# Tuning an antibody Fv against a Clostridium DUF4318 protein

The starting design was an antibody Fv modelled against a DUF4318 domain-containing protein from Clostridium, with both its heavy chain (HC) and light chain (LC) resting on a site made largely of loops. Every structure and outcome here came from a model's prediction, and none from an experiment.

Target sequence: MKLFRKTFVVELKDSLQYPSANTICDTILKQESNVEFISKEKPVIFKLDNVIYEVKITMARGGYELACKEIK

Starting design: VH: QVHLVQSGSELKKPGASVKVSCKASGYTITFNDIKWVRQAPGQGLEWMGWIMTETGEPAYAQGFTGRFVFSLDTSVDTAFLEISSLKTEDTGIYYCATGEPPKNPNDDRGYGSFAVWGRGTLVTVSS VL: QSVLTQPPSASGTPGQSVNISCSGSSSNIGSKYVYWYQQLPGTAPKLLIYRDDERPSGVPDRFSGSKSDTSASLAISGLRSEDEADYYCATSDSITKDVLFGGGTKLTVL

The predicted pose of the binder on its target:
Amino acid sequence: MKLFRKTFVVELKDSLQYPSANTICDTILKQESNVEFISKEKPVIFKLDNVIYEVKITMARGGYELACKEIK
Amino acid sequence: QVHLVQSGSELKKPGASVKVSCKASGYTITFNDIKWVRQAPGQGLEWMGWIMTETGEPAYAQGFTGRFVFSLDTSVDTAFLEISSLKTEDTGIYYCATGEPPKNPNDDRGYGSFAVWGRGTLVTVSS
Amino acid sequence: QSVLTQPPSASGTPGQSVNISCSGSSSNIGSKYVYWYQQLPGTAPKLLIYRDDERPSGVPDRFSGSKSDTSASLAISGLRSEDEADYYCATSDSITKDVLFGGGTKLTVL
């Protein structure tokens, strides 16, 4: 039984504008060079270090953020 | 053409509550998130937070996590700001704002987060 | 603490240029896009510049934005009496996780 899954936040340069799928992919590539995209359309899904992540767009009090959540 | 129509001025006493409305016209409110900004008399703009209109989930700026509640009724395309236990320092104009919808849902070419503003609702709190 | 600092006032004569500064830090202006708003007396704010230097439709090109390091600037050339307004910069901050407005600059056209 696994109680926690890996989650991390990727910041947007334009956090006051709702991001497109292209903006999400470009932002992730700038932060993580060793990424393999499984889906480049929403929901964006990528593999990093043998972990598969789904990107959720979340609204923090300071703007939009990308919540990358492990799904396997 | 996208408009935000805000409710009329309110005059309240300390300790009362107020609920101001912000109605989206010309689009469905769930296409853009609603932002709230306060401006005290003769003062600058102050960020209060926003509500994600697809989910109804609010996010509050620091200092606005107590007496301030954002809510949404999508059946009438209206966002609400409720302020409880009113204080005289709550006097000011309360604006709602949103971004223009992008022409293509996958396009990030819209104008920034505060492209469309309501006229504001003056709330006066006086004993 | 995260603060966007603007001069409280600025002035110019018709036909000339004025710059309004907005000073921040690496966690806000240095890493995030800057927006500028114009507030004419008695009205709601209006988006003037987004993403540091882009103009929405209907904003004349005599309004321009720029940014260097942790400071942003709004330039208004060909100054006109209708430009007399309050001007606010805004951005987000990656450390405090807030949206920041500058304190505003009251522009007077003499």

Numbering runs sequentially along each chain, and antibody residues carry an HC or LC prefix. The target stretch from Glu11 to Leu16 lay mainly against CDR-L1, with LC Arg51, LC Ser92 and HC Ser113 alongside. A second target segment, the turn and flanking strands from Met59 to Glu65, sat between CDR-L3 and the aromatic pair HC Trp47 and HC Trp50. CDR-H3 also reached target Ser20 and Thr23.

Each mutant was built on, and compared with, the best design so far, called the parent sequence.

## CDR-L1 and the end of CDR-H2

LC Y33D, in CDR-L1, was predicted to boost binding. The tyrosine had rested against target Lys13 and Asp14, with a main-chain hydrogen bond to Lys13. Aspartate preserved these contacts and added a salt bridge to that lysine, which now paired with LC Asp52 as well. The new pairings probably outweighed the like charges brought together: LC Asp33 near target Asp14, and LC Lys67 near target Lys13. This mutant became the parent sequence.

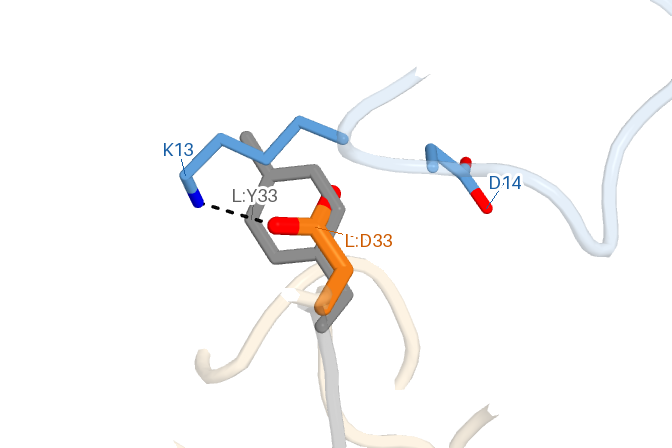
LC Y33D beside target Lys13 and Asp14, with the old side chain in gray, the new one in orange and target residues in blue. Only one of the repeated predictions is pictured each time, with dashes for its possible hydrogen bonds; the description keeps to bonds found in a majority of the models.

The LC Y35S mutant was predicted to bind more weakly. This CDR-L1 tyrosine had hydrogen-bonded to target Asp14 and lain against both Asp14 and Leu16. Serine made no lasting contact, presumably because its hydroxyl sits too close to the backbone to span the gap.

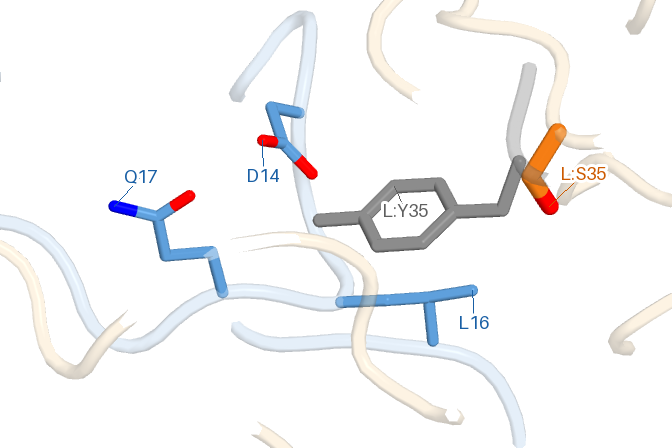
LC Y35S with target Asp14, Leu16 and Gln17.

HC A59E, in CDR-H2, left predicted binding about the same and was not kept. Alanine had touched target Arg61, but glutamate settled against target Met59 and Ala60 without forming a salt bridge. HC Trp47 also lost its hydrogen bond to the target Arg61 backbone. Placing an acid near an arginine does not ensure that they pair.

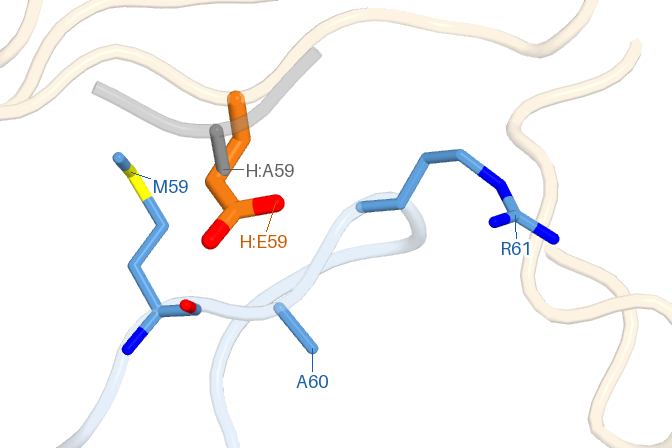
HC A59E with target Met59, Ala60 and Arg61.

Back in CDR-L1, LC D33G was predicted to diminish binding. Glycine retained the main-chain hydrogen bond to target Lys13 but gave up the packing and the salt bridge, and LC Asp52 lost its own bridge to that lysine. The backbone contact alone appeared unable to match what aspartate supplied.

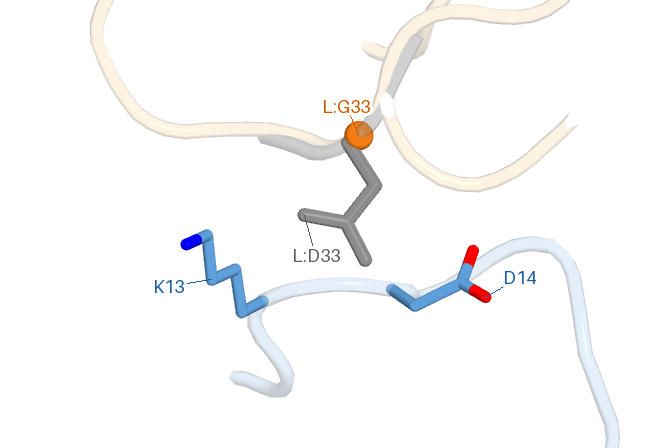
LC D33G with target Lys13 and Asp14.

With LC D33F, the Fv was also predicted to bind more weakly. Phenylalanine kept the main-chain bond and, like the original tyrosine, covered target Lys13 and Asp14, but the salt bridges to Lys13 disappeared. Since aspartate outperformed glycine and both aromatics, charge was a likelier explanation than bulk. LC Asp33 stayed.

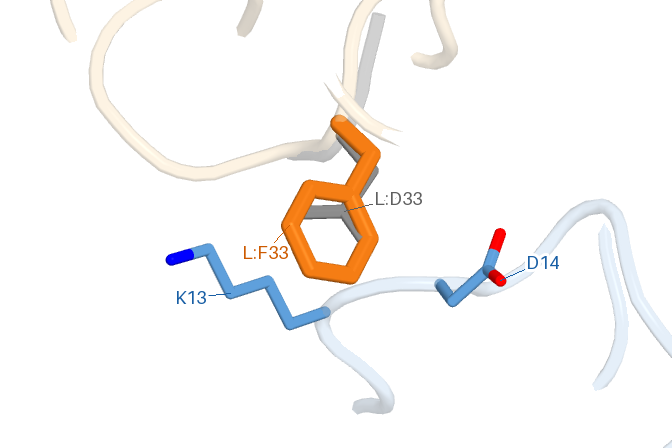
LC D33F with target Lys13 and Asp14.

## The HC rim

HC D108N, in CDR-H3, made no appreciable difference to predicted binding. The aspartate had hydrogen-bonded to target Thr23, whereas its neutral counterpart found no stable partner. That bond therefore seemed to contribute little.

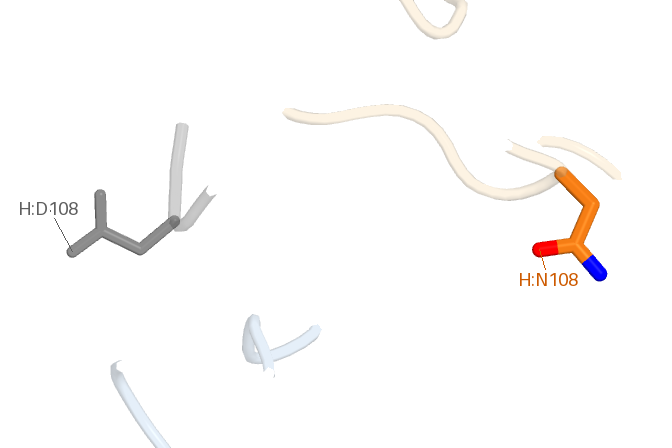
HC D108N, with the old binder overlaid on the new pose and no target residue near enough to draw.

The HC M52F mutant was predicted to bind about as tightly as the parent sequence. Methionine at this CDR-H2 position had leaned on target Met59, and phenylalanine reached target Tyr18 too. Meanwhile, CDR-H3 lost hydrogen bonds to target Ala21, Asn22 and Thr23. The changes may have cancelled, or each may have mattered little.

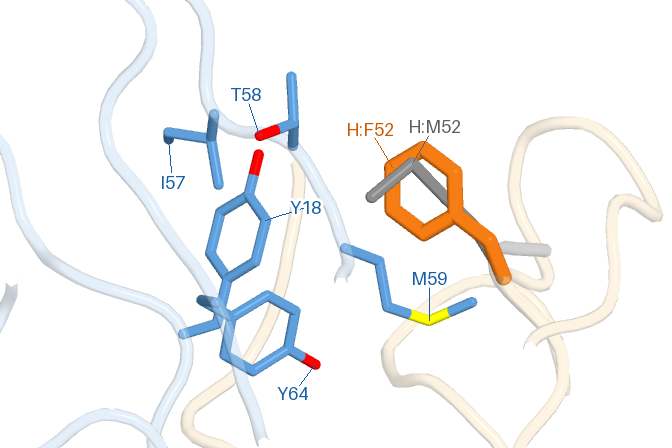
HC M52F with target Tyr18, Ile57, Thr58, Met59 and Tyr64.

Predicted binding was likewise essentially unchanged by HC D107G. This CDR-H3 aspartate had only grazed target Ser20 and Asn22, and glycine made no persistent contact. The loop let go of target Ala21 through Thr23, while HC Arg109 met target Tyr18 and the HC Gly110 backbone bonded to target Gln17. CDR-H3 apparently had several comparable ways to sit. None of these rim substitutions was carried forward.

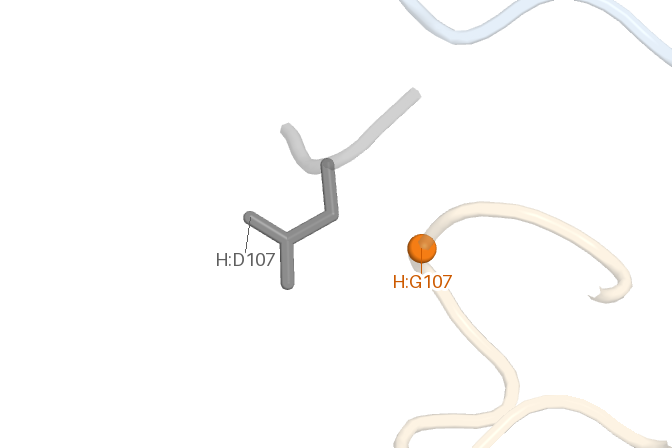
HC D107G, with the old binder superposed on the new pose and no target residue within drawing range.

## The LC surface around target Asp14 to Leu16

LC S92Y, in CDR-L3, was predicted to boost binding. Serine had hydrogen-bonded to target Ser15. Tyrosine exchanged that bond for packing against target Ser15, Leu16, Gly62 and Gly63, spanning both segments of the site. HC Trp47 and HC Trp50 also gained contact with target Gly62, and HC Trp50 bonded to the target Arg61 backbone. Glycines leave backbone exposed for a flat ring to cover, so better filling of this space plausibly explained the gain. The substitution joined LC Y33D in the parent sequence.

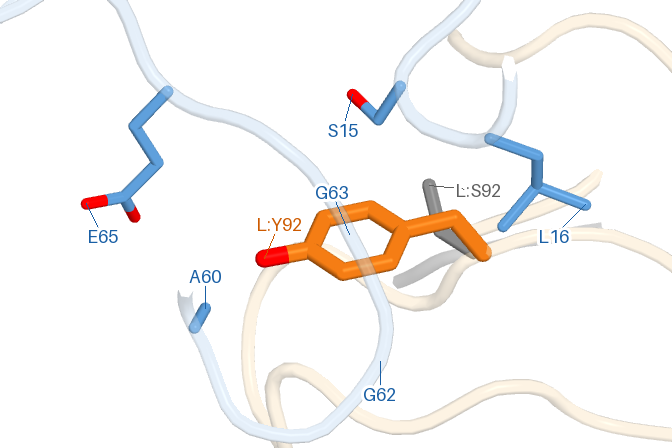
LC S92Y with target Ser15, Leu16, Ala60, Gly62, Gly63 and Glu65.

On this new parent sequence, LC Y35L was predicted to diminish binding. Leucine merely brushed target Leu16 and lost the tyrosine's hydrogen bond and packing with target Asp14. Together with the serine mutant, this suggested that neither hydrophobicity nor a hydroxyl sufficed without reach.

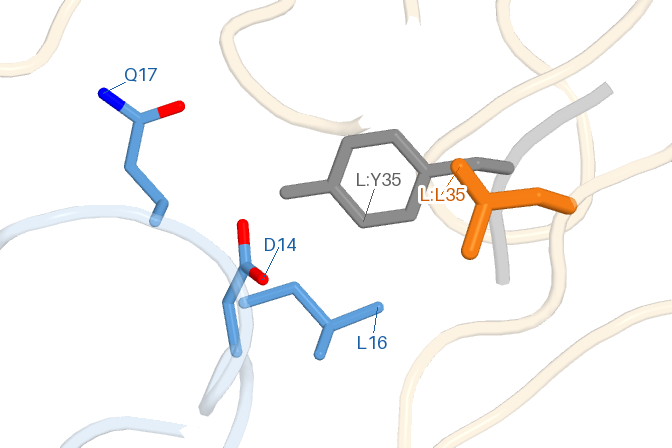
LC Y35L with target Asp14, Leu16 and Gln17.

LC T91V, in CDR-L3, had little effect on predicted binding and was set aside. Threonine had made only glancing contact with target Leu16, and the similarly shaped valine made none that lasted. There was probably little at stake here.

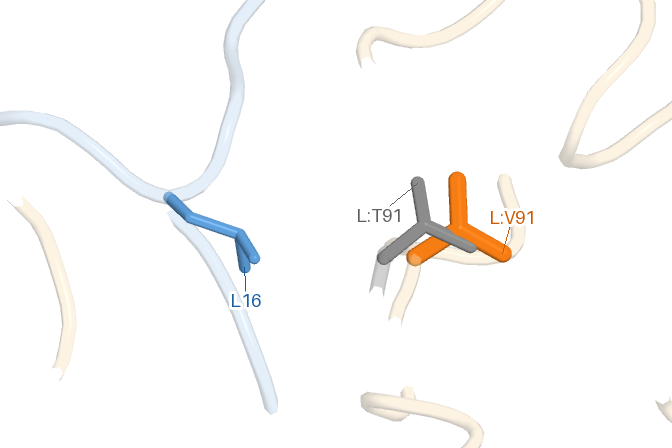
LC T91V with target Leu16.

The LC Y35R mutant was predicted to bind on a par with the parent sequence. Arginine replaced the hydrogen bond to target Asp14 with a salt bridge and still lay against target Leu16. Unlike serine or leucine, it combines a long nonpolar stem with a polar tip, which likely let it do both of tyrosine's jobs. The tyrosine was retained.

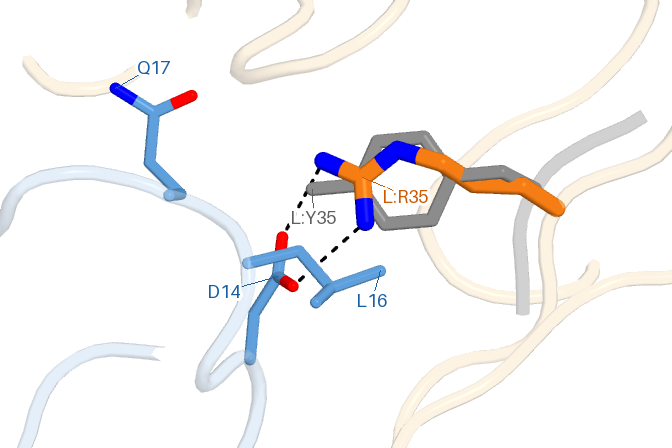
LC Y35R with target Asp14, Leu16 and Gln17.

In CDR-L2, LC R51Y was predicted to diminish binding. The arginine had formed a salt bridge with target Asp14 in the starting design, but by now only skimmed it. Tyrosine pressed against Asp14 and hydrogen-bonded to target Gln17, so the contacts did not explain the decline. Removing a positive charge near the target aspartate was one possible cause.

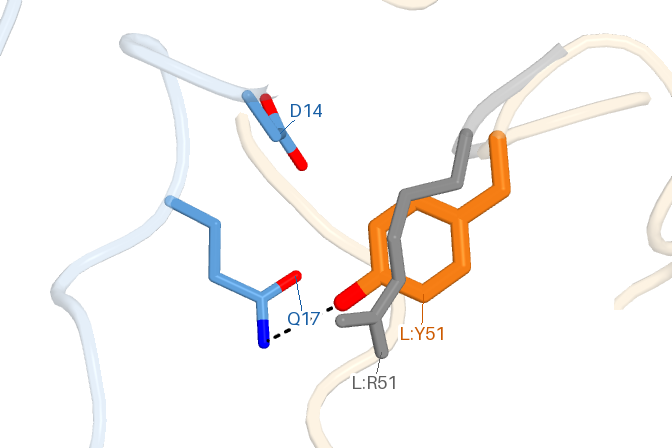
LC R51Y with target Asp14 and Gln17.

The CDR-L1 substitution LC K32V gave a mutant predicted to bind more weakly. Lysine had formed a salt bridge with target Glu11 and hydrogen bonds to target Ser15 and the Leu12 backbone. Valine, short and nonpolar, scarcely reached target Lys13 and Ser15. New contacts from LC Tyr92 to target Ala60 and Glu65 apparently could not replace that polar network, and the lysine stayed.

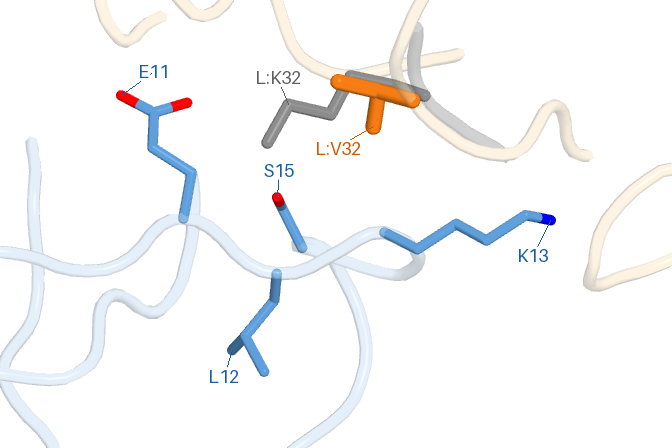
LC K32V with target Glu11, Leu12, Lys13 and Ser15.

## HC contacts with target Met59 and Leu16

HC E57Q, in CDR-H2, was predicted to leave binding much as it was and was not adopted. Glutamine rested more fully on target Met59 than glutamate had, while HC Arg109 slipped off target Tyr18. Charge seemed unimportant beside this uncharged patch.

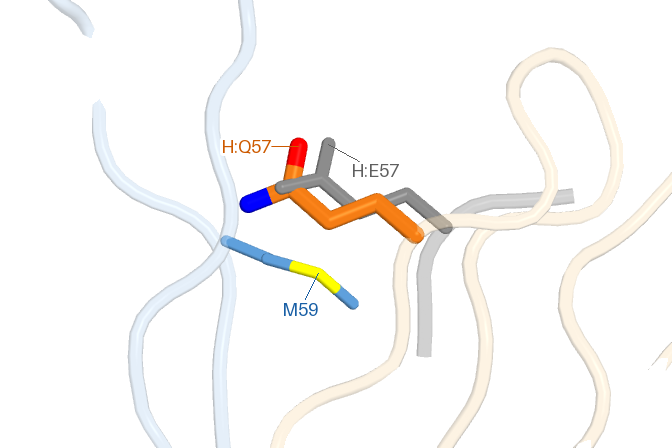
HC E57Q with target Met59.

The HC S113G mutant, altered in CDR-H3, was predicted to bind more tightly. Serine had touched target Leu16 and hydrogen-bonded to its backbone. Glycine made a direct main-chain to main-chain bond there, and HC Arg109 gained a hydrogen bond to target Tyr64, although LC Tyr92 no longer contacted target Leu16. Removing the side chain may have let the loop fit the target backbone more comfortably. This substitution was kept.

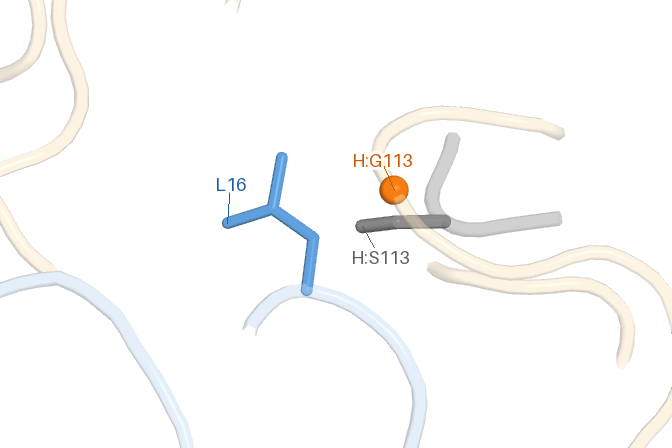
HC S113G with target Leu16.

## The whole interface

The best design combined LC Y33D/S92Y with HC S113G and was predicted to bind far more tightly than the starting design. Its interface was modelled with confidence.

Final design: VH: QVHLVQSGSELKKPGASVKVSCKASGYTITFNDIKWVRQAPGQGLEWMGWIMTETGEPAYAQGFTGRFVFSLDTSVDTAFLEISSLKTEDTGIYYCATGEPPKNPNDDRGYGGFAVWGRGTLVTVSS VL: QSVLTQPPSASGTPGQSVNISCSGSSSNIGSKDVYWYQQLPGTAPKLLIYRDDERPSGVPDRFSGSKSDTSASLAISGLRSEDEADYYCATYDSITKDVLFGGGTKLTVL

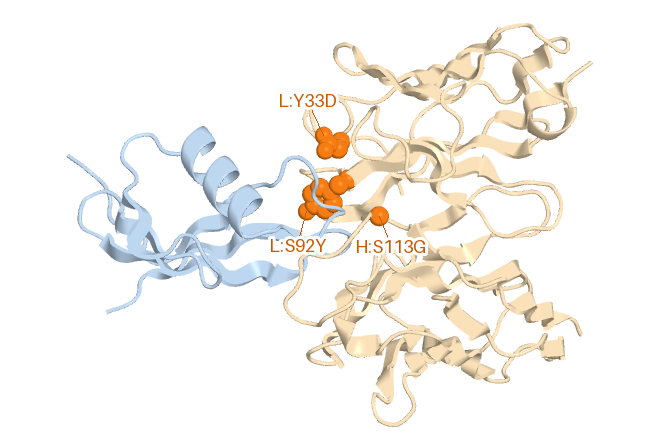
The final complex, with the target in pale blue, the binder in pale orange and the changes LC Y33D/S92Y and HC S113G as orange spheres.

Along target Glu11 to Leu16, the predictions favored complementary charges and adequate reach: lysine at LC 32 for Glu11, aspartate at LC 33 for Lys13, and a long, polar-tipped tyrosine or arginine at LC 35 for Asp14 and Leu16. They also preferred arginine at LC 51 and glycine at HC 113.

At the target's turn, they favored tyrosine at LC 92, against Gly62 and Gly63. HC Trp47 and HC Trp50 also held this turn, beside salt bridges from LC Lys97 to target Glu11 and Glu65 and from LC Asp98 to target Arg61, though these antibody positions were never varied.

The substitutions tried at HC 52, 57, 59, 107 and 108 and at LC 91 offered no predicted advantage. The choices to avoid, according to the predictions, were valine at LC 32, glycine or an aromatic at LC 33, serine or leucine at LC 35, and tyrosine at LC 51.